Client: The target is the phage gp6-like head-tail connector protein from Moraxellaceae: MSLVTLEEVKQHLRYDDDSNDTNLKIYIKAAESAVFRYTDEVHHAEPPEEFKLAVLVCVGFYDKYRNAESDAPVNGNFMPQPVQALLFPYRTPTAV

The starting nanobody is: QVQLQESGGGLVQAGGSLRLSCAASGFTFSDNYDGWYRQAPGKEREFVAWITLGGVTIYADSVKGRFTISRDNAKNTVYLQMNSLKPEDTAVYYCARLAWDATSSDLYWGQGTQVTVSS

Backbone model:
């Protein structure tokens, strides 16, 4: 299940060609994996719109802030602390 | 010191409109995502709207078509235009910013502004 499209990501990051498409697809998968791993599965069938924000922020982070450990952000286990704070309410199974 | 300050809240009758403003000061960050949350008494904080770094807007289902988020970068101010207000929109509204620079990154919150919608 995909929370965002490549075209939404390209519009968000202001790309107007396809030269980065392969990398952006990798970043989308990594960001979605991080979001779904962090949040409770009760929310995964119909994700809140806030999950889309979280993915867009993570992809922007992966695309823009590279360093000596740049491979770590794309392995699906990393999410910036501010994104974790926004998603924290979705970590707990709410009363069913 | 970084600060977010909301204004524009108040009492309005159902069907009415309000425009909230969030003035940011003290920020030197190069990348900013801005948004609004709300919290009614006895309820958890609820996402309302975000505007992303590139200007893409995202809305909670409960406000789509009624609320519009916008940003004026020259004034360092984020707006929430709220139309067709309902009593269930009554809450304290908080602006939020995700911001980064070379030395820090964090989520910042304003102190809140009360919106009360009477029937």
């Amino acid at each position: 299940m995909s929370l965002v499209t490549l075209e939404e990501v390209k519009q968000h990051l202001r790309y107007d060609d396809d030269s980065n498409d392969t990398n952006l697809k990798i970043y989308i998968k990594a960001a979605e994996s991080a979001v779904f791993r962090y949040t409770d599965e009760v929310h995964h069938a119909e994700p809140p719109e806030e999950f889309k924000l979280a993915v867009l922020v993570c992809v922007g982070f992966y695309d823009k802030y590279r360093n000596a450990e740049s491979d770590a952000p794309v392995n699906g286990n990393f999410m910036p602390q501010p994104v974790q704070a926004l998603l924290f309410p979705y970590r707990t199974p709410t009363a069913v | 010191q970084v600060q977010l300050q909301e204004s524009g809240g108040g009492l309005v009758q159902a069907g009415g409109s309000l425009r909230l403003s969030c003035a940011a000061s003290g920020f030197t960050f190069s990348d900013n995502y801005d948004g609004w949350y709300r919290q009614a008494p006895g309820k958890e904080r609820e996402f309302v709207a975000w505007i992303t770094l590139g200007g893409v807007t995202i809305y909670a289902d409960s406000v789509k078509g009624r609320f519009t988020i916008s940003r004026d970068n020259a004034k360092n101010t984020v707006y929430l235009q709220m139309n067709s207000l309902k009593p269930e929109d009554t809450a304290v509204y908080y602006c939020a910013r995700l911001a980064w620079d070379a030395t820090s990154s964090d989520l910042y919150w304003g102190q809140g502004t009360q919106v009360t919608v009477s029937s």

Consultant: All structures and binding effects here come from computed models of the complex, not from measurements.

Client: With each chain numbered sequentially, the first trial is L98I. In CDR3, Leu98 rests against the target's Val57 and Pro82. What happens?

Consultant: The replacement is predicted to strengthen binding, so this variant becomes the incumbent, the design to beat. Ile98 keeps only Pro82, but binder Leu53 now meets target His12, and binder Trp109 meets target Leu86. The different branching may let the nanobody settle more snugly.

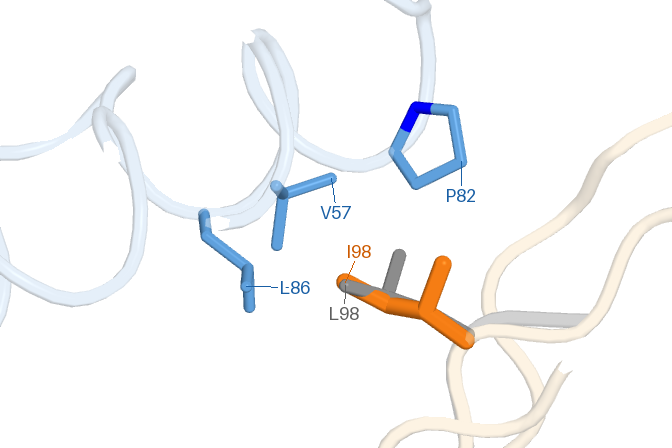
L98I with target Val57, Pro82 and Leu86, showing the old side chain in gray, the new in orange and target residues in blue. The close-ups each come from a single predicted structure, whose polar contacts are dashed; the text goes by what most predictions agree on, which may be fewer bonds.

Client: What about L53T, in CDR2, where the binder's leucine now touches target His12?

Consultant: Predicted binding hardly changes, and the incumbent stays. Thr53 trades that contact for a backbone hydrogen bond to target Arg14, while binder Tyr33 engages target Leu56. The gains and the loss may cancel.

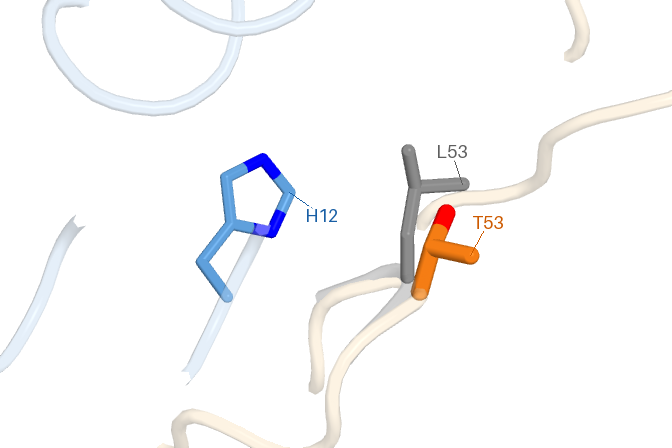
L53T beside target His12.

Client: Leu107 in CDR3 lies against target Pro82 and Leu86. How does L107V fare?

Consultant: It is predicted to be harmless, but is not carried forward. Valine keeps both partners, and binder Trp100 picks up target Pro80. A smaller aliphatic side chain seems sufficient for this nonpolar patch.

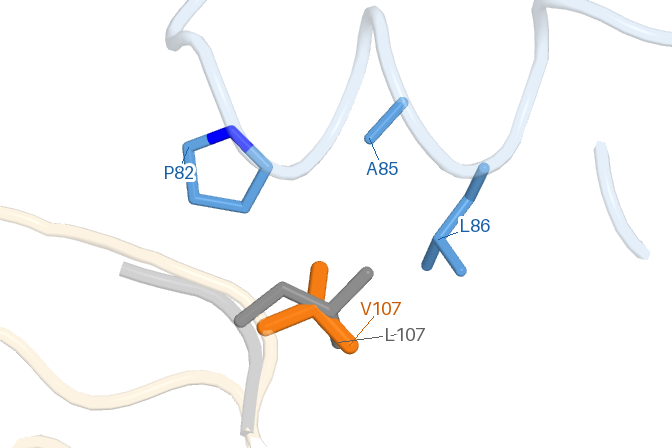
L107V with target Pro82, Ala85 and Leu86.

Client: And S30D, at a CDR1 serine with no stable target contact?

Consultant: By the model, it is about as likely to bind as the incumbent, which stands. Asp30 finds no lasting partner either, which may be why the charge matters little, although binder Leu53 slips off target His12.

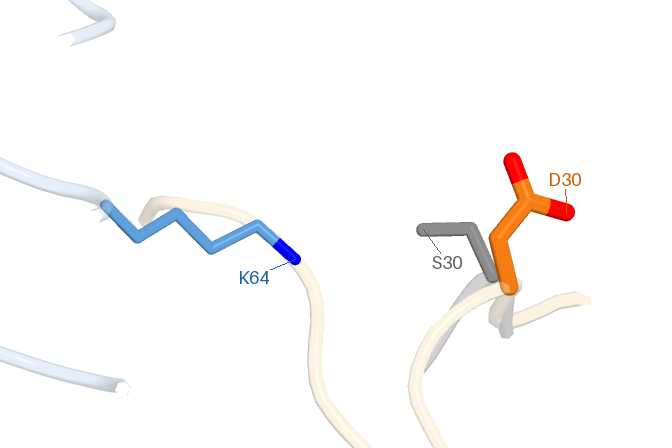
S30D near target Lys64.

Client: W50I replaces a CDR2 tryptophan that sits against the target's Leu53 and Leu86. What follows?

Consultant: Binding is predicted to weaken sharply, so Trp50 stays. The model cannot place this variant reliably, leaving no new contacts to interpret. Isoleucine is hydrophobic too, but probably cannot fill the space of the broad indole ring.

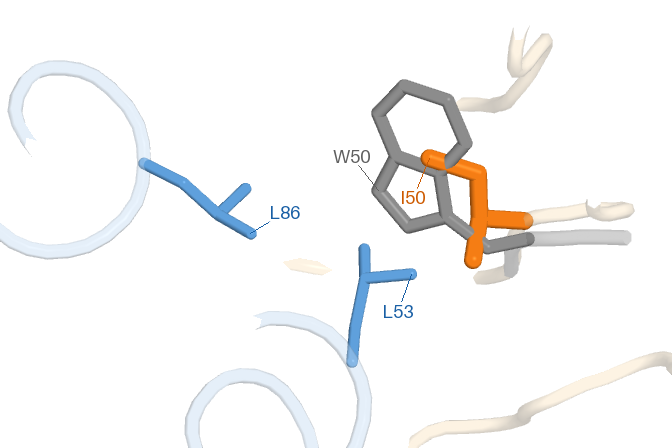
W50I with the target's Leu53 and Leu86.

Client: Gly54 in CDR2 shares a backbone-to-backbone hydrogen bond with target His12. What does G54E do?

Consultant: The variant is far less likely to bind, by the model, and is dropped. No dependable binding arrangement emerges. The loop may need glycine's flexibility or small size to bring its backbone up to the target.

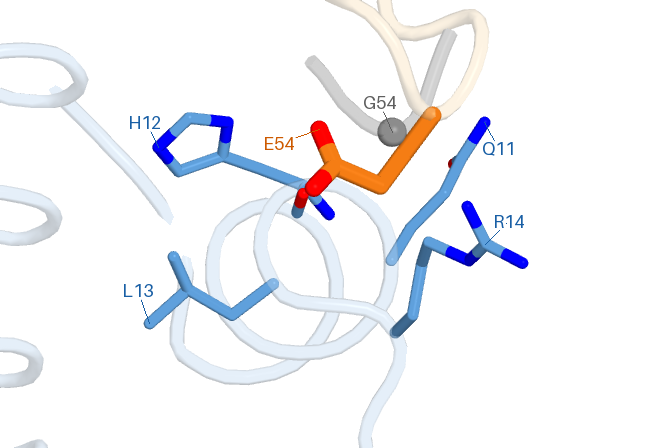
G54E laid onto the earlier design's pose, with target Gln11, His12, Leu13 and Arg14.

Client: How about L107W, at the leucine covering target Pro82 and Leu86?

Consultant: That is predicted to be harmful, and leucine remains. Trp107 holds both contacts and hydrogen-bonds to the Pro82 backbone. Despite some gains elsewhere, binder Tyr37 loses its hydrogen bond to target Glu50 and its contact with Leu86, and binder Leu53 leaves target His12. Accommodating the ring may disturb the wider interface.

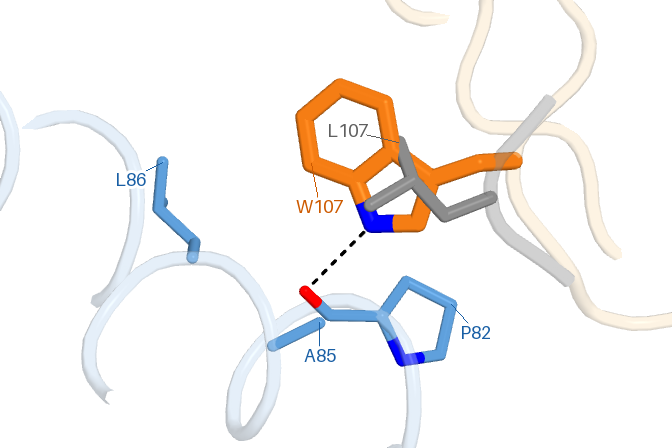
L107W with target Pro82, Ala85 and Leu86.

Client: And G54Q, at the glycine bonded to the backbone of target His12?

Consultant: It is predicted to weaken binding greatly and is set aside. Again the nanobody's placement is uncertain. Since glutamine is neutral, charge alone is unlikely to explain the glutamate result.

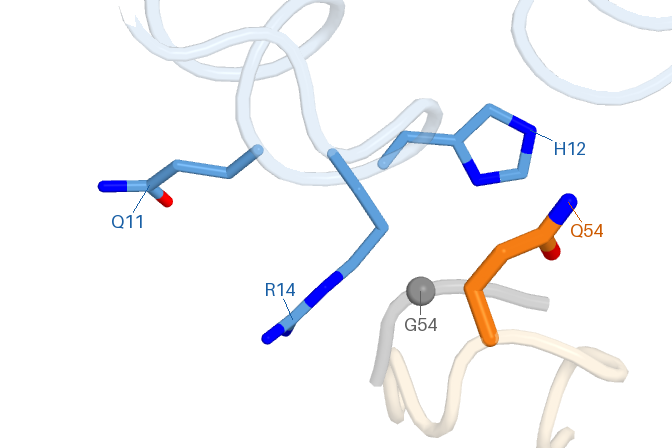
G54Q with target Gln11, His12 and Arg14.

Client: Tyr59 in CDR2 only grazes target Glu49. What comes of Y59K?

Consultant: The predicted effect is neutral, leaving the incumbent in place. Lys59 also just brushes Glu49, apparently too loosely for the opposite charges to add much.

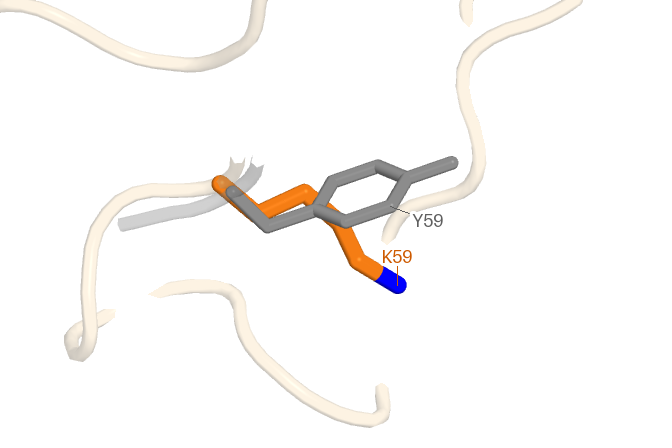
Y59K, with no target residue close enough to draw.

Client: Thr52 in CDR2 both touches and hydrogen-bonds to target His12. What about T52V?

Consultant: This replacement is predicted to be helpful and joins L98I in the incumbent. Val52 keeps the contact without the hydrogen bond, and binder Tyr33 also loses its bond to His12. Instead, the backbones of binder Leu53 and Gly54 bond to target His12 and Gln11, respectively. Exchanging hydroxyl for methyl may seat the loop better.

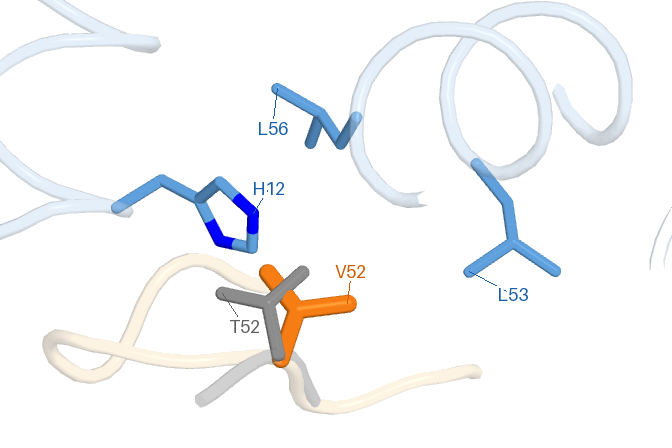
T52V with the target's His12, Leu53 and Leu56.

Client: What does L107Y do in place of the leucine on target Pro82 and Leu86?

Consultant: Predicted binding falls steeply, so it is not kept. Tyr107 touches target Pro82 and Ala85 but gives up Leu86, as do binder Tyr37 and Trp109. Tyr37 also stops packing against target Glu50. Tyrosine is smaller than tryptophan, so the difficulty may be aromatic shape more than bulk alone.

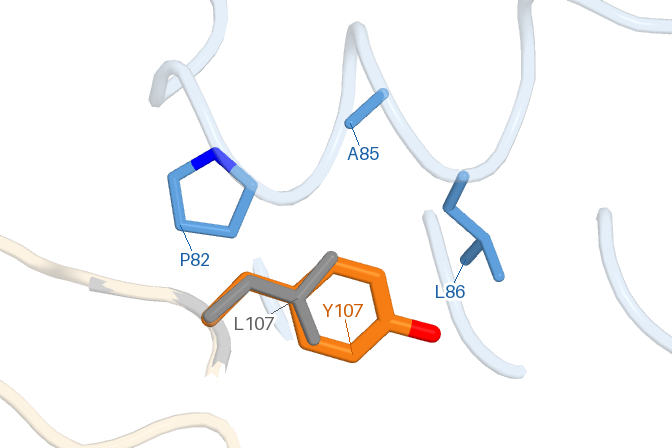
L107Y with target Pro82, Ala85 and Leu86.

Client: Gly55 in CDR2 has only a glancing contact with target Gln11. How does G55I compare?

Consultant: The model makes it much less likely to bind, and glycine stays. Ile55 has no consistent partner. Binder Tyr33 regains its bond to target His12, but binder Leu53 loses its own, and Trp50 parts from target Leu86. A branched side chain probably distorts the turn.

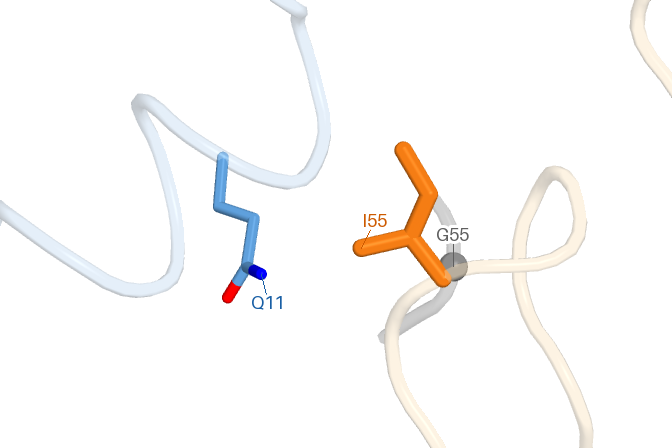
G55I beside target Gln11.

Client: And V56S, where the CDR2 valine nestles against target Gln11 and His12?

Consultant: It is predicted to weaken binding, so valine is retained. Ser56 merely skims Gln11. The backbone bonds that came with Val52 give way to the earlier ones from binder Tyr33 and Gly54 to His12. Valine's nonpolar bulk seems to brace the loop.

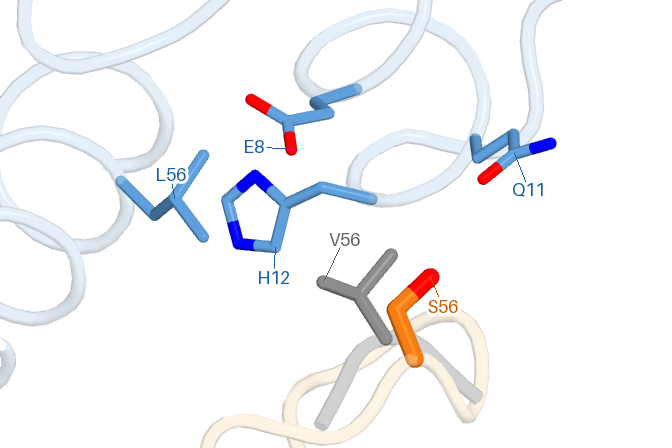
V56S with target Glu8, Gln11, His12 and Leu56.

Client: The incumbent's Gly54 bonds through its backbone to target Gln11. What happens with G54D?

Consultant: The replacement is predicted to be harmful and is left out. Asp54 meets target Arg14, but the Gln11 bond disappears, and binder Tyr33 bonds to target His12 in place of binder Leu53. Like glutamate and glutamine, aspartate suggests this turn works best without a side chain.

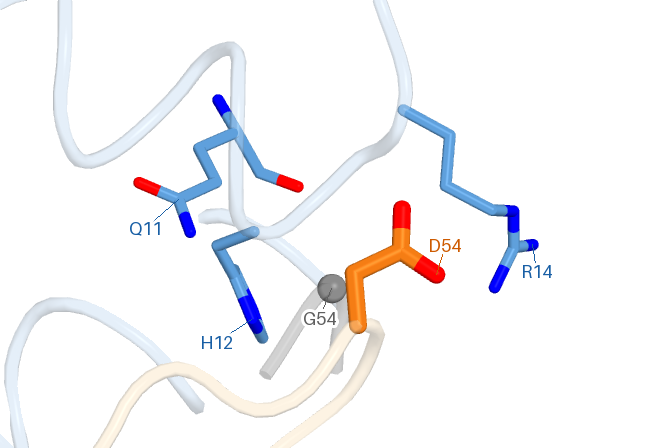
G54D with target Gln11, His12 and Arg14.

Client: Ser105 in CDR3 touches target Pro82. What about S105R?

Consultant: By the model, this variant is less likely to bind, so serine remains. Arg105 contacts target Phe61 instead of Pro82. A long, charged side chain may suit this nonpolar surface poorly.

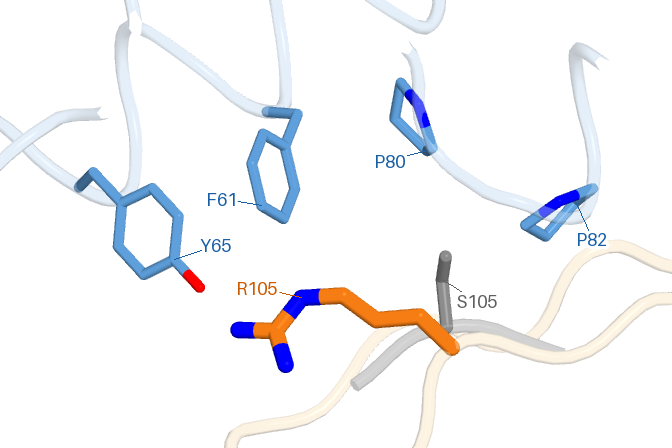
S105R with target Phe61, Tyr65, Pro80 and Pro82.

Client: Binder Ile98 rests on target Pro82. With Val52 present, what does the reversal I98L do?

Consultant: Weaker binding is predicted, in agreement with the first trial, and Ile98 stays. Leucine recovers target Val57, while binder Ser30 and Tyr33 gain hydrogen bonds to target Lys64 and His12, respectively. These added contacts do not explain the result.

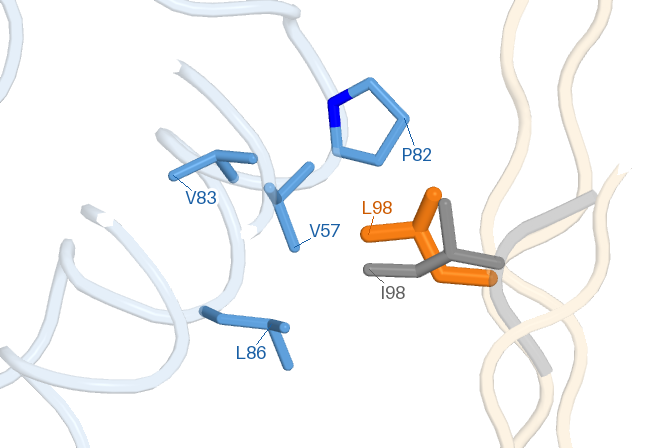
I98L with target Val57, Pro82, Val83 and Leu86.

Client: Tyr33 in CDR1 leans on target His12 and Val57. How does Y33T fare?

Consultant: It is predicted to strengthen binding and enters the incumbent. Thr33 makes no persistent contact itself, but in CDR3, Ile98 reaches target Leu86, Trp100 hydrogen-bonds to the backbone of target Gly60, and Ala102 meets target Lys64. Binder Phe47 and Trp50 lose target Glu49 and Leu86, respectively. Removing the ring may give CDR3 room to approach.

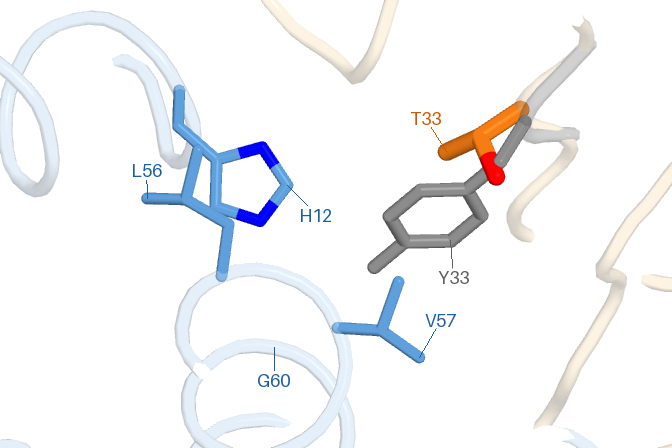
Y33T with target His12, Leu56, Val57 and Gly60.

Client: Which design ranks highest overall?

Consultant: Y33T+T52V+L98I, which the model makes far more likely to bind than the starting nanobody: QVQLQESGGGLVQAGGSLRLSCAASGFTFSDNTDGWYRQAPGKEREFVAWIVLGGVTIYADSVKGRFTISRDNAKNTVYLQMNSLKPEDTAVYYCARIAWDATSSDLYWGQGTQVTVSS

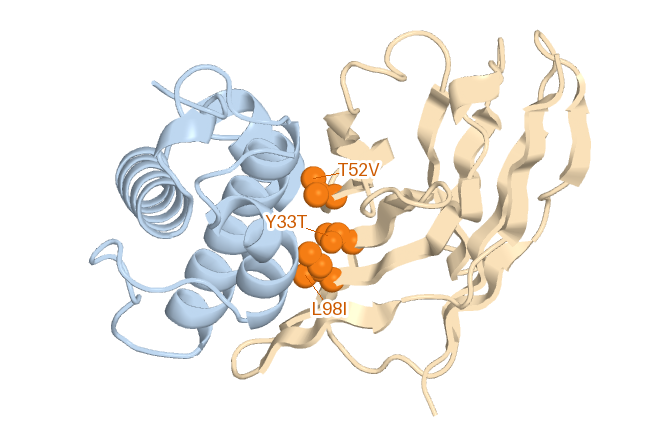
The whole final complex, with the target pale blue, the binder pale orange and side chains that differ from the start as orange spheres.

Client: So what does this target want from a binder?

Consultant: The predictions favor aliphatic side chains on the target's Pro82 and Leu86: isoleucine at binder position 98, and leucine or valine at 107. Around target Gln11 and His12, they favor a compact CDR2 that hydrogen-bonds through its backbone, with valines at 52 and 56 and glycines at 54 and 55. They also prefer tryptophan at 50, against target Leu53, and threonine over tyrosine at 33.

Other modelled contacts go untested by replacement. Binder Trp100 lies across target Val57, Gly60, Phe61 and Lys64, binder Ile58 covers target Glu49, Lys52, Leu53 and Leu56, and binder Tyr37 bonds to target Glu50. Salt bridges join binder Asp31 to target Lys64, and binder Lys64 to target Glu49.

On the binder, the predictions argue against aromatic rings at 107, arginine at 105, serine at 56, isoleucine at 50, and giving up the glycine at either 54 or 55.